Editing a minibinder against a phage tail assembly protein

The target was a phage tail assembly protein, or possibly one domain of it: MTTKKLPDYLKLNEQTGHIDITLARPLNVDGANVTVLRMREPTVADQEVAVDAAGSDASREIAMFANLCEVSPDQIRKMALRDYKRLQEAFVNFTI

The starting design was a helical minibinder of 92 residues: GRRLSREERREKRAALLAAYDRAREALERAESGDSSELDRAVSDFRDVFHDVADSAGNPALSNLLFSKPLMRTFLAKNSREEVEERFDRITA

The target site was mostly helical. It included the hydrophobic Met64, Phe65, Phe91 and Val92, the charged Asp57, Glu61, Lys85 and Glu89, and the polar Gln47, Gln88 and Thr95, with Lys4 and Ile96 in loops. The starting design could not be placed on it reliably.

All structures and outcomes here were computed, and none was checked by experiment. Each mutant was made from the best design so far and compared with it. Edited residues always belong to the binder.

Mutant 1. Lysine went in place of Leu65, in a loop, and methionine in place of Glu82, in helix 5; neither old residue had dependable contacts. Under these edits, predicted affinity went down, and both were dropped. The mutant also lacked a reliable pose, so contacts could not explain the decline.

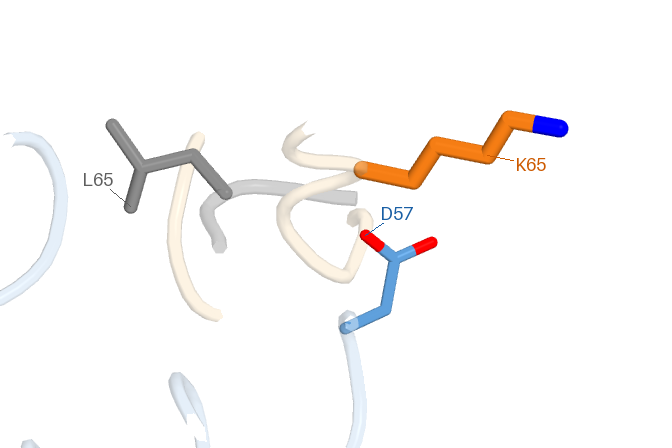
Lysine in place of Leu65, with the old binder laid onto the new pose, the old side chain gray, the new one orange and target Asp57 blue. Throughout, dashed lines are the polar contacts of just the one model drawn; only those that persist from model to model count as bonds in the text.

Mutant 2. Alanine went in place of Leu61, in helix 3, and lysine in place of Arg89, in helix 5, again with no known contacts to lose. The takeaway was that predicted binding held steady, so neither edit was kept. Ala61 only grazed target Thr95, and Lys89 target Ile96, probably too lightly to matter.

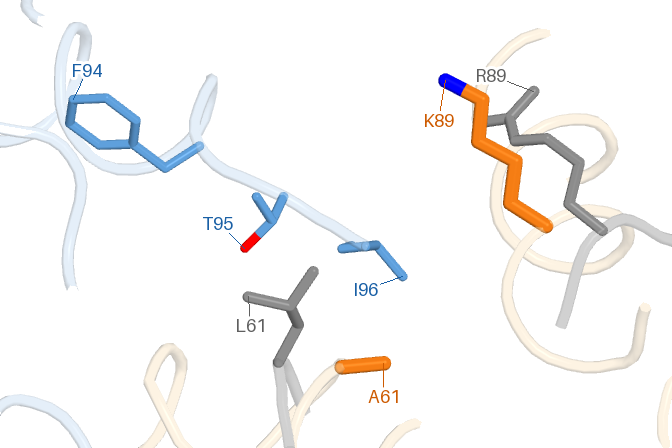
Alanine in place of Leu61 and lysine in place of Arg89, with target Phe94, Thr95 and Ile96.

Mutant 3. Serine went in place of Pro69, in helix 4, and phenylalanine in place of Arg86, in helix 5, both still without defined partners. Placed in the best design so far, the pair shifted predicted binding favorably and was carried forward. Ser69 hydrogen-bonded to target Gln88, which proline's side chain cannot do, and Phe86 lay against the hydrophobic target Ile96. Either could have supplied the gain.

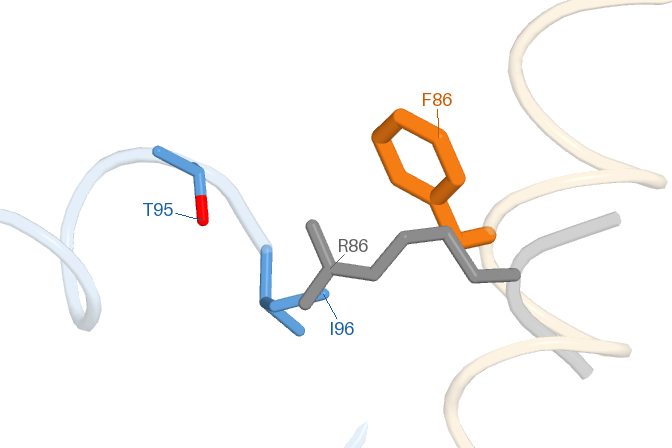
Phenylalanine in place of Arg86, with target Thr95 and Ile96.

Mutant 4. Glycine went in place of Ser43, in helix 2, and glutamate in place of Ala76, in helix 4; neither old residue made lasting contact. With these edits, modelled binding improved, and both were kept. Glu76 formed a salt bridge with target Lys85, which also gained a hydrogen bond from binder Thr73, though binder Phe66 left target Ala50. The charge pairing was a plausible cause, but Gly43, still without a partner, could not be ruled out.

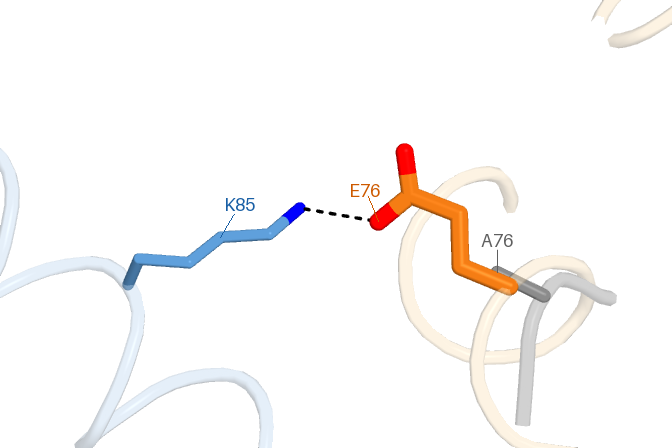
Glutamate in place of Ala76, with target Lys85.

Mutant 5. The change was methionine in place of Leu70, which nestled from helix 4 against target Glu61, Gln88 and Phe91. The predicted effect was a looser hold, so leucine stayed. Met70 kept those partners and added target Phe65, but binder residues 65 to 67 lost packing, and binder Arg72 came near the like-charged target Lys85. The longer side chain may have unsettled its neighbors, outweighing new contacts at binder Thr73.

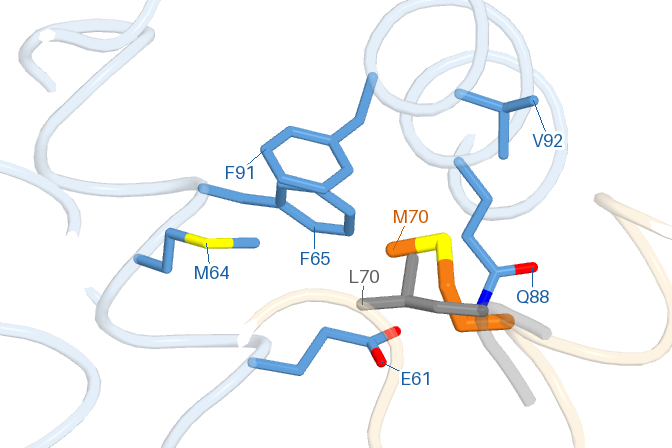
Methionine in place of Leu70, with target Glu61, Met64, Phe65, Gln88, Phe91 and Val92.

Mutant 6. Phenylalanine went in place of Ser69, the hydrogen-bond partner of target Gln88, and isoleucine in place of Glu82, which leaned on target Lys4 and formed a salt bridge with it. Under these edits, computed affinity fell, and both were discarded. The new side chains merely brushed the target. Being nonpolar, neither could replace the bond it had removed, and either loss might have mattered.

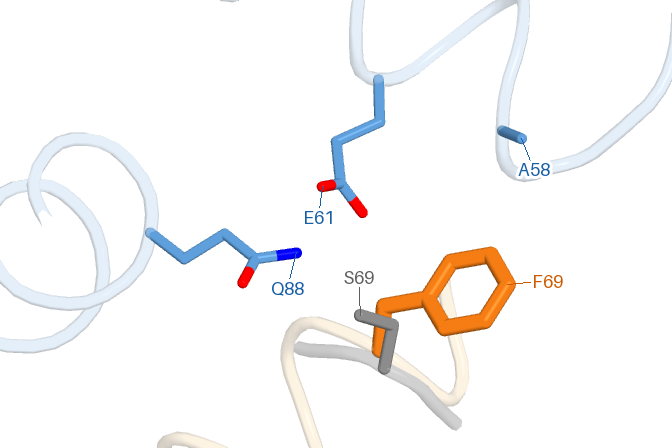
Phenylalanine in place of Ser69, with target Ala58, Glu61 and Gln88.

Mutant 7. Isoleucine went in place of Leu75, a helix 4 residue with no persistent target contact. The takeaway here was that predicted binding improved, and the edit was carried forward. Ile75 had no lasting partner either, so contacts did not explain the gain. Its different branching may have adjusted packing within the binder.

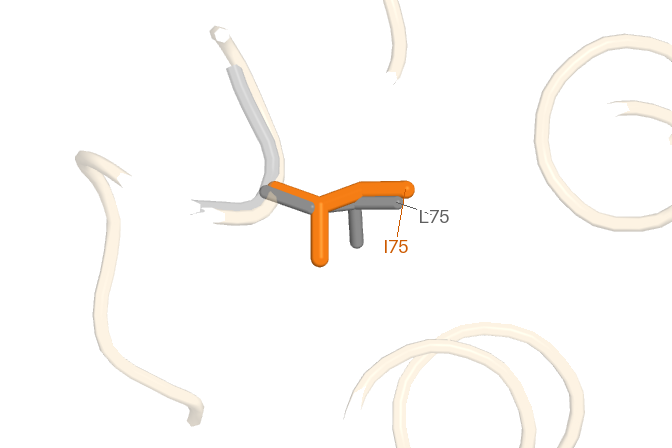
Isoleucine in place of Leu75, with no target residue near enough to draw.

Mutant 8. Tryptophan went in place of Asn63, in helix 3, which hydrogen-bonded to target Gln47 and rested on target Val51. In the best design so far, this shifted modelled binding unfavorably, and it was not kept. Trp63 lay against target Glu48 and Val51 without the hydrogen bond, and neighboring contacts rearranged. The added bulk apparently did not make up for a well-placed amide.

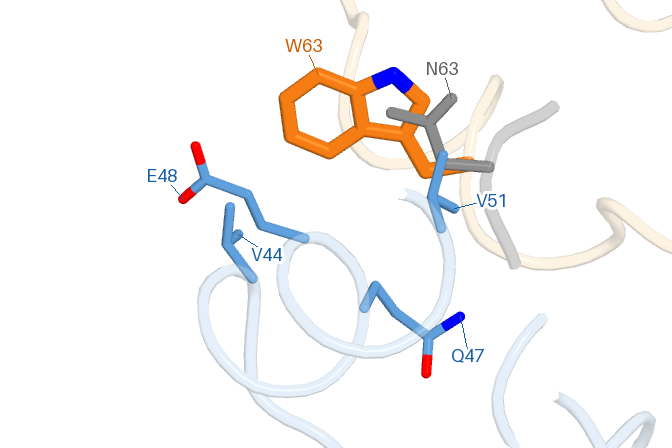
Tryptophan in place of Asn63, with target Val44, Gln47, Glu48 and Val51.

Mutant 9. Lysine went in place of Arg46, which made a salt bridge from helix 2 to target Asp57, and glutamine in place of Leu65, which sat against target Thr95. With these edits, predicted binding weakened sharply, and both were dropped. No reliable pose remained. Lysine keeps the charge but lacks arginine's broad bonding group, while glutamine makes a hydrophobic position polar; either could have been responsible.

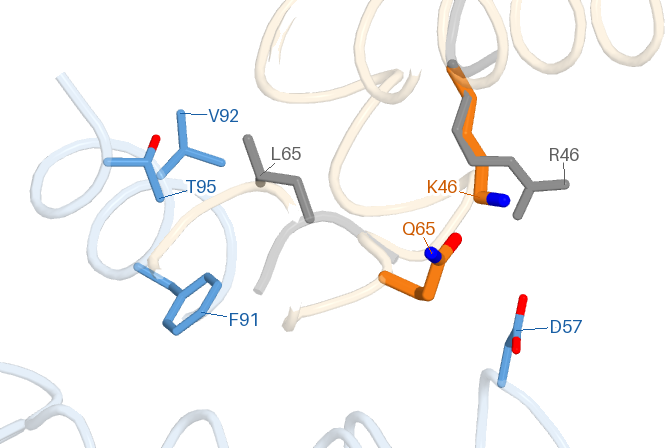
Glutamine in place of Leu65 and lysine in place of Arg46, laid onto the earlier design's pose, with target Asp57, Phe91, Val92 and Thr95.

Mutant 10. The changes, both in loops, were histidine in place of Leu65, still against target Thr95, and isoleucine in place of Asn78, which hydrogen-bonded to target Lys4. The predicted hold was much looser, and neither was kept. His65 only skimmed target Asp57, Ile78 moved against target Ile96, and binder Asn63 and Leu64 lost target Gln47. Every polar replacement for Leu65 had now accompanied a decline, though always with a second edit.

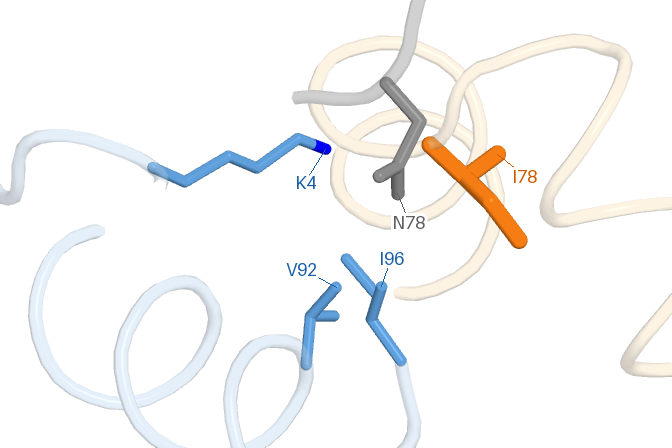
Isoleucine in place of Asn78, with target Lys4, Val92 and Ile96.

Mutant 11. Histidine went in place of Arg46 and aspartate in place of Glu82, the salt-bridge partners of target Asp57 and Lys4 respectively. Under these edits, expected affinity dropped, and both were set aside. Asp82 kept its bridge, but His46 made no lasting contact, and binder Asn63 and Asn78 lost their hydrogen bonds. Histidine, shorter and mostly uncharged, was the likelier cause, though it was not tested alone.

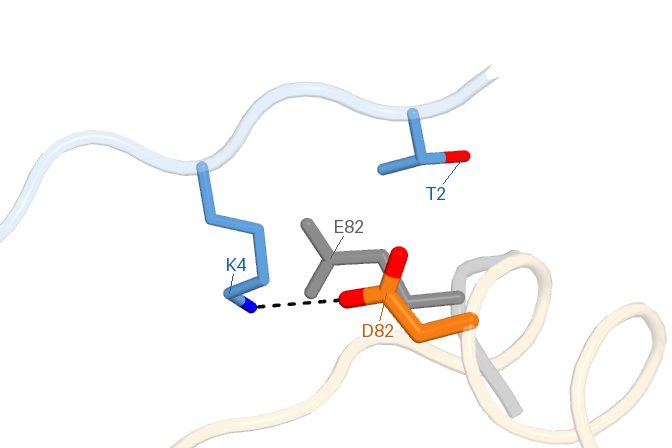
Aspartate in place of Glu82, with target Thr2 and Lys4.

Mutant 12. Tryptophan went in place of Phe74, which pressed from helix 4 against target Val92 and Ile96. The takeaway was better predicted binding, and the edit was carried forward. Trp74 gave up Ile96 but stayed on Val92 and hydrogen-bonded to target Thr95. Its ring NH probably suited this spot, where a hydrophobic patch bordered a polar residue.

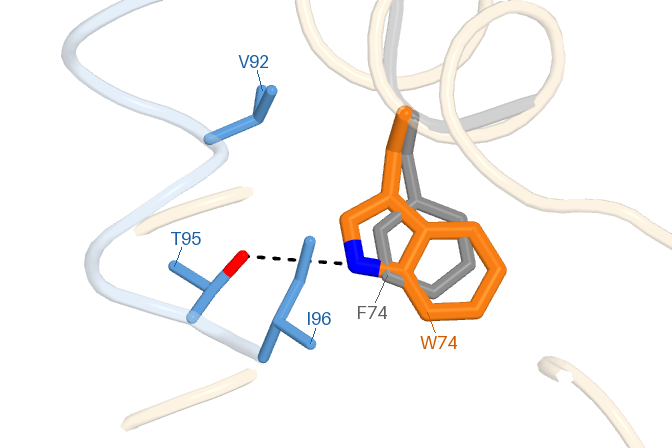
Tryptophan in place of Phe74, with target Val92, Thr95 and Ile96.

Mutant 13. Asparagine went in place of both Ser69, bonded to target Gln88, and Arg89, which just reached target Ile96. Added to the best design so far, the pair shifted computed binding unfavorably and was dropped. Asn69 only grazed target Glu61 and Gln88, and Asn89 had no steady partner. Polarity alone seemed insufficient to preserve serine's bond, although the edit at 89 may also have cost something.

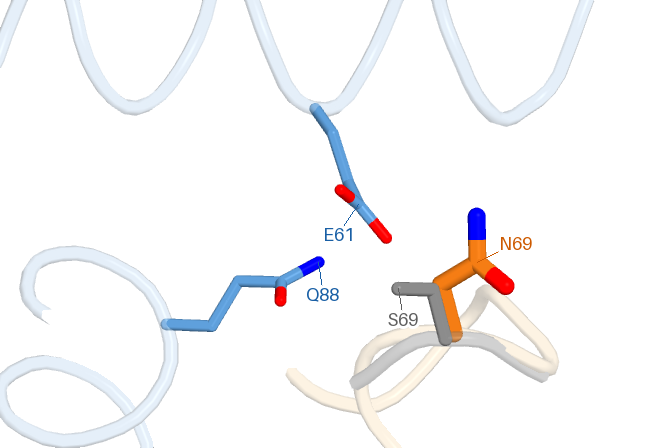
Asparagine in place of Ser69, with target Glu61 and Gln88.

Mutant 14. In helix 4, isoleucine went in place of Met71, which had no regular target contact, and histidine in place of Lys77, which lay along target Glu89 and Val92 and had a backbone hydrogen bond with target Lys4. With these edits, predicted binding held steady, and neither was adopted. Ile71 stayed out of contact. His77 kept the bond and Val92 while exchanging packing on Glu89 for packing on Lys4, apparently an even trade.

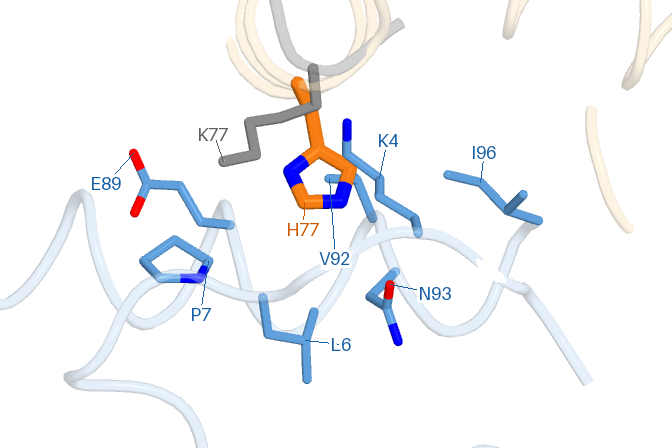
Histidine in place of Lys77, with target Lys4, Leu6, Pro7, Glu89, Val92, Asn93 and Ile96.

Mutant 15. The change was histidine in place of Lys77 alone, starting from the same contacts. The modelled hold was neither tighter nor looser, so lysine stayed. His77 again retained target Val92 and the backbone bond with target Lys4. This suggested that lysine's charge was dispensable here, and that the edit at 71 had done little.

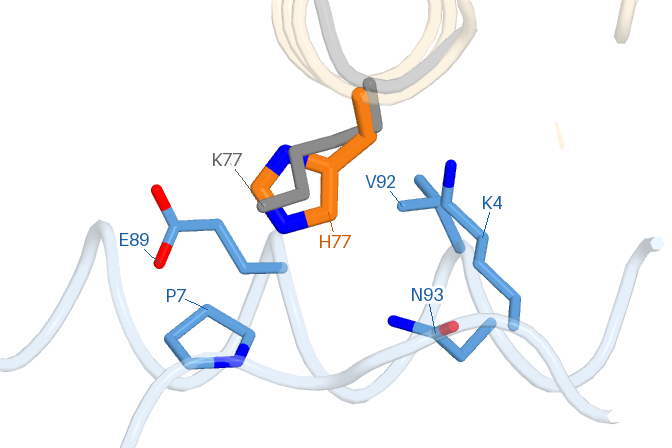
Histidine alone in place of Lys77, with target Lys4, Pro7, Glu89, Val92 and Asn93.

Mutant 16. Histidine went in place of Ser69, the partner of target Gln88. Under this edit, predicted affinity fell steeply, and serine stayed. His69 lost the hydrogen bond and made only glancing contact with target Glu61 and Gln88. This single edit showed how sensitive the position was, probably because a small hydroxyl could bond where larger groups could not.

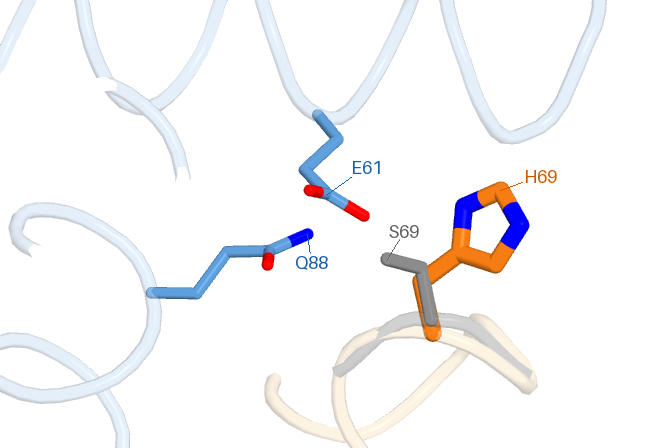
Histidine in place of Ser69, with target Glu61 and Gln88.

Mutant 17. Glutamate went in place of Leu61, which rested on target Thr95, and arginine in place of Ser69, bonded to target Gln88. The takeaway was that computed binding deteriorated greatly, and both were discarded. Arg69 packed against target Ala58 and Glu61 and formed a salt bridge with the latter, but the Gln88 bond vanished. Binder Glu61 scarcely reached Thr95, and binder Ala60 and Asn63 lost target Gln47. The new bridge apparently could not offset these losses.

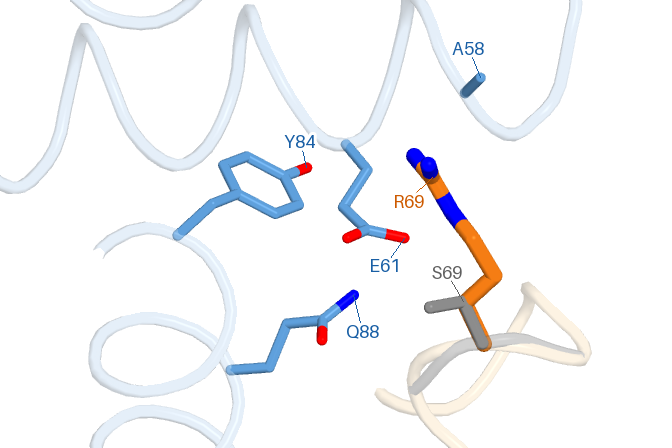
Arginine in place of Ser69, with target Ala58, Glu61, Tyr84 and Gln88.

Mutant 18. Tyrosine went in place of Phe66, a loop residue seated against target Asp57, Arg60, Glu61 and Met64, and tryptophan in place of Phe86, by now only brushing target Thr95. In the best design so far, these edits shifted predicted binding very unfavorably, and neither was kept. Tyr66 lay against target Val51 and Met64 and hydrogen-bonded to the backbone of target Glu61, while binder Leu61 and Asn63 lost contacts. Trp86 remained peripheral, so a ring displaced by its new hydroxyl at 66 was the likelier, though unproven, cause.

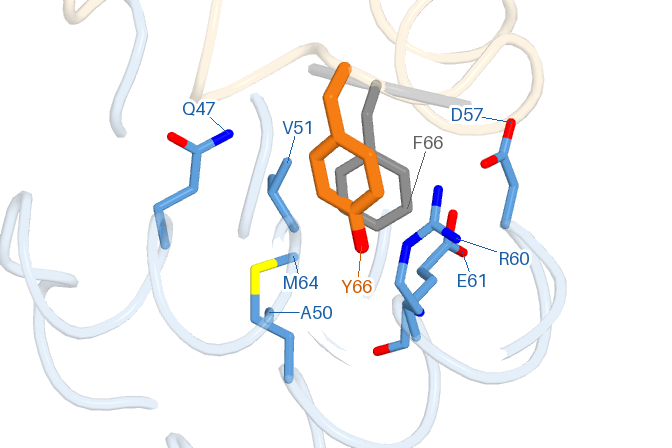
Tyrosine in place of Phe66, with target Gln47, Ala50, Val51, Asp57, Arg60, Glu61 and Met64.

Mutant 19. Histidine went in place of Phe66, in the same seat, and arginine in place of Glu82, paired with target Lys4. With these edits, modelled binding weakened drastically, and both were dropped. The binder could no longer be placed reliably. A smaller, more polar ring may have filled the seat poorly, and arginine may have repelled Lys4; the effects could not be separated.

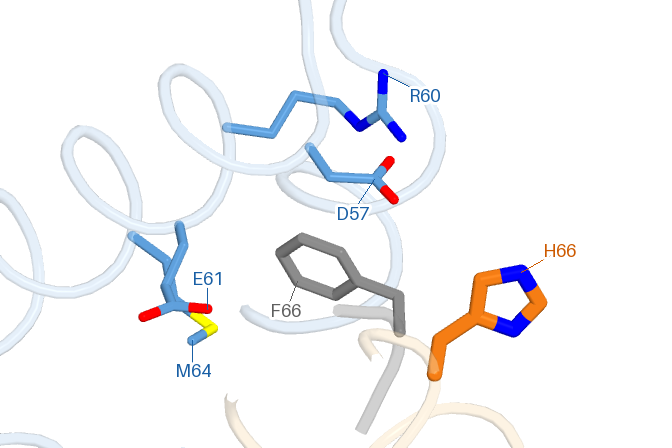
Histidine in place of Phe66, with target Asp57, Arg60, Glu61 and Met64.

The best design overall was mutant 12, which carried Gly43, Ser69, Trp74, Ile75, Glu76 and Phe86. It had a confidently modelled interface and was predicted to bind far better than the start: GRRLSREERREKRAALLAAYDRAREALERAESGDSSELDRAVGDFRDVFHDVADSAGNPALSNLLFSKSLMRTWIEKNSREEVEEFFDRITA

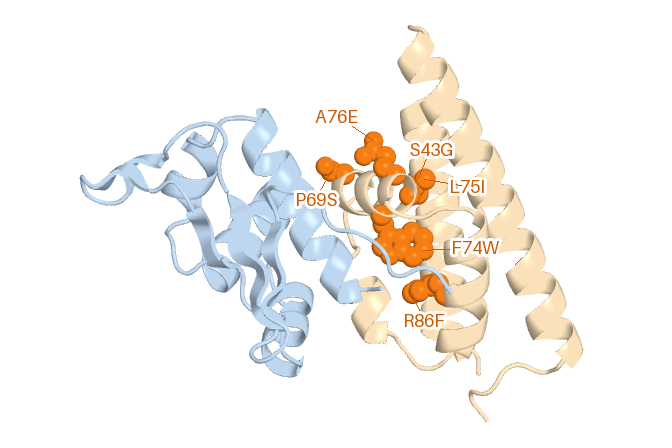
The final complex, with the target pale blue, the binder pale orange and the side chains that differ from the start as orange spheres.

For this target, the predictions favored an interface carried by binder helices 3 and 4 and the loop between them. Its hydrophobic center had Phe66 against target Met64 and its neighbors, Leu70 against target Phe65 and Phe91, and Leu61 and Leu65 on target Thr95. Position 74 did better with tryptophan, which could both cover target Val92 and bond to Thr95.

Around that center, the predictions favored closely fitted polar groups: a small serine at 69 for target Gln88, and asparagine at 63 for target Gln47. They also favored opposite charges, with Arg46 facing target Asp57, Glu76 facing target Lys85 and Glu82 facing target Lys4, although these were only ever edited in pairs. Position 77 accepted lysine or histidine, and isoleucine helped at 75 without a direct contact.

The clearest things to avoid were histidine at 69, tryptophan at 63 and methionine at 70. Paired edits also argued against other large residues at 69, more polar residues at 65 or 66, and replacing Arg46. New contacts were often not enough to improve predicted binding when established ones were lost.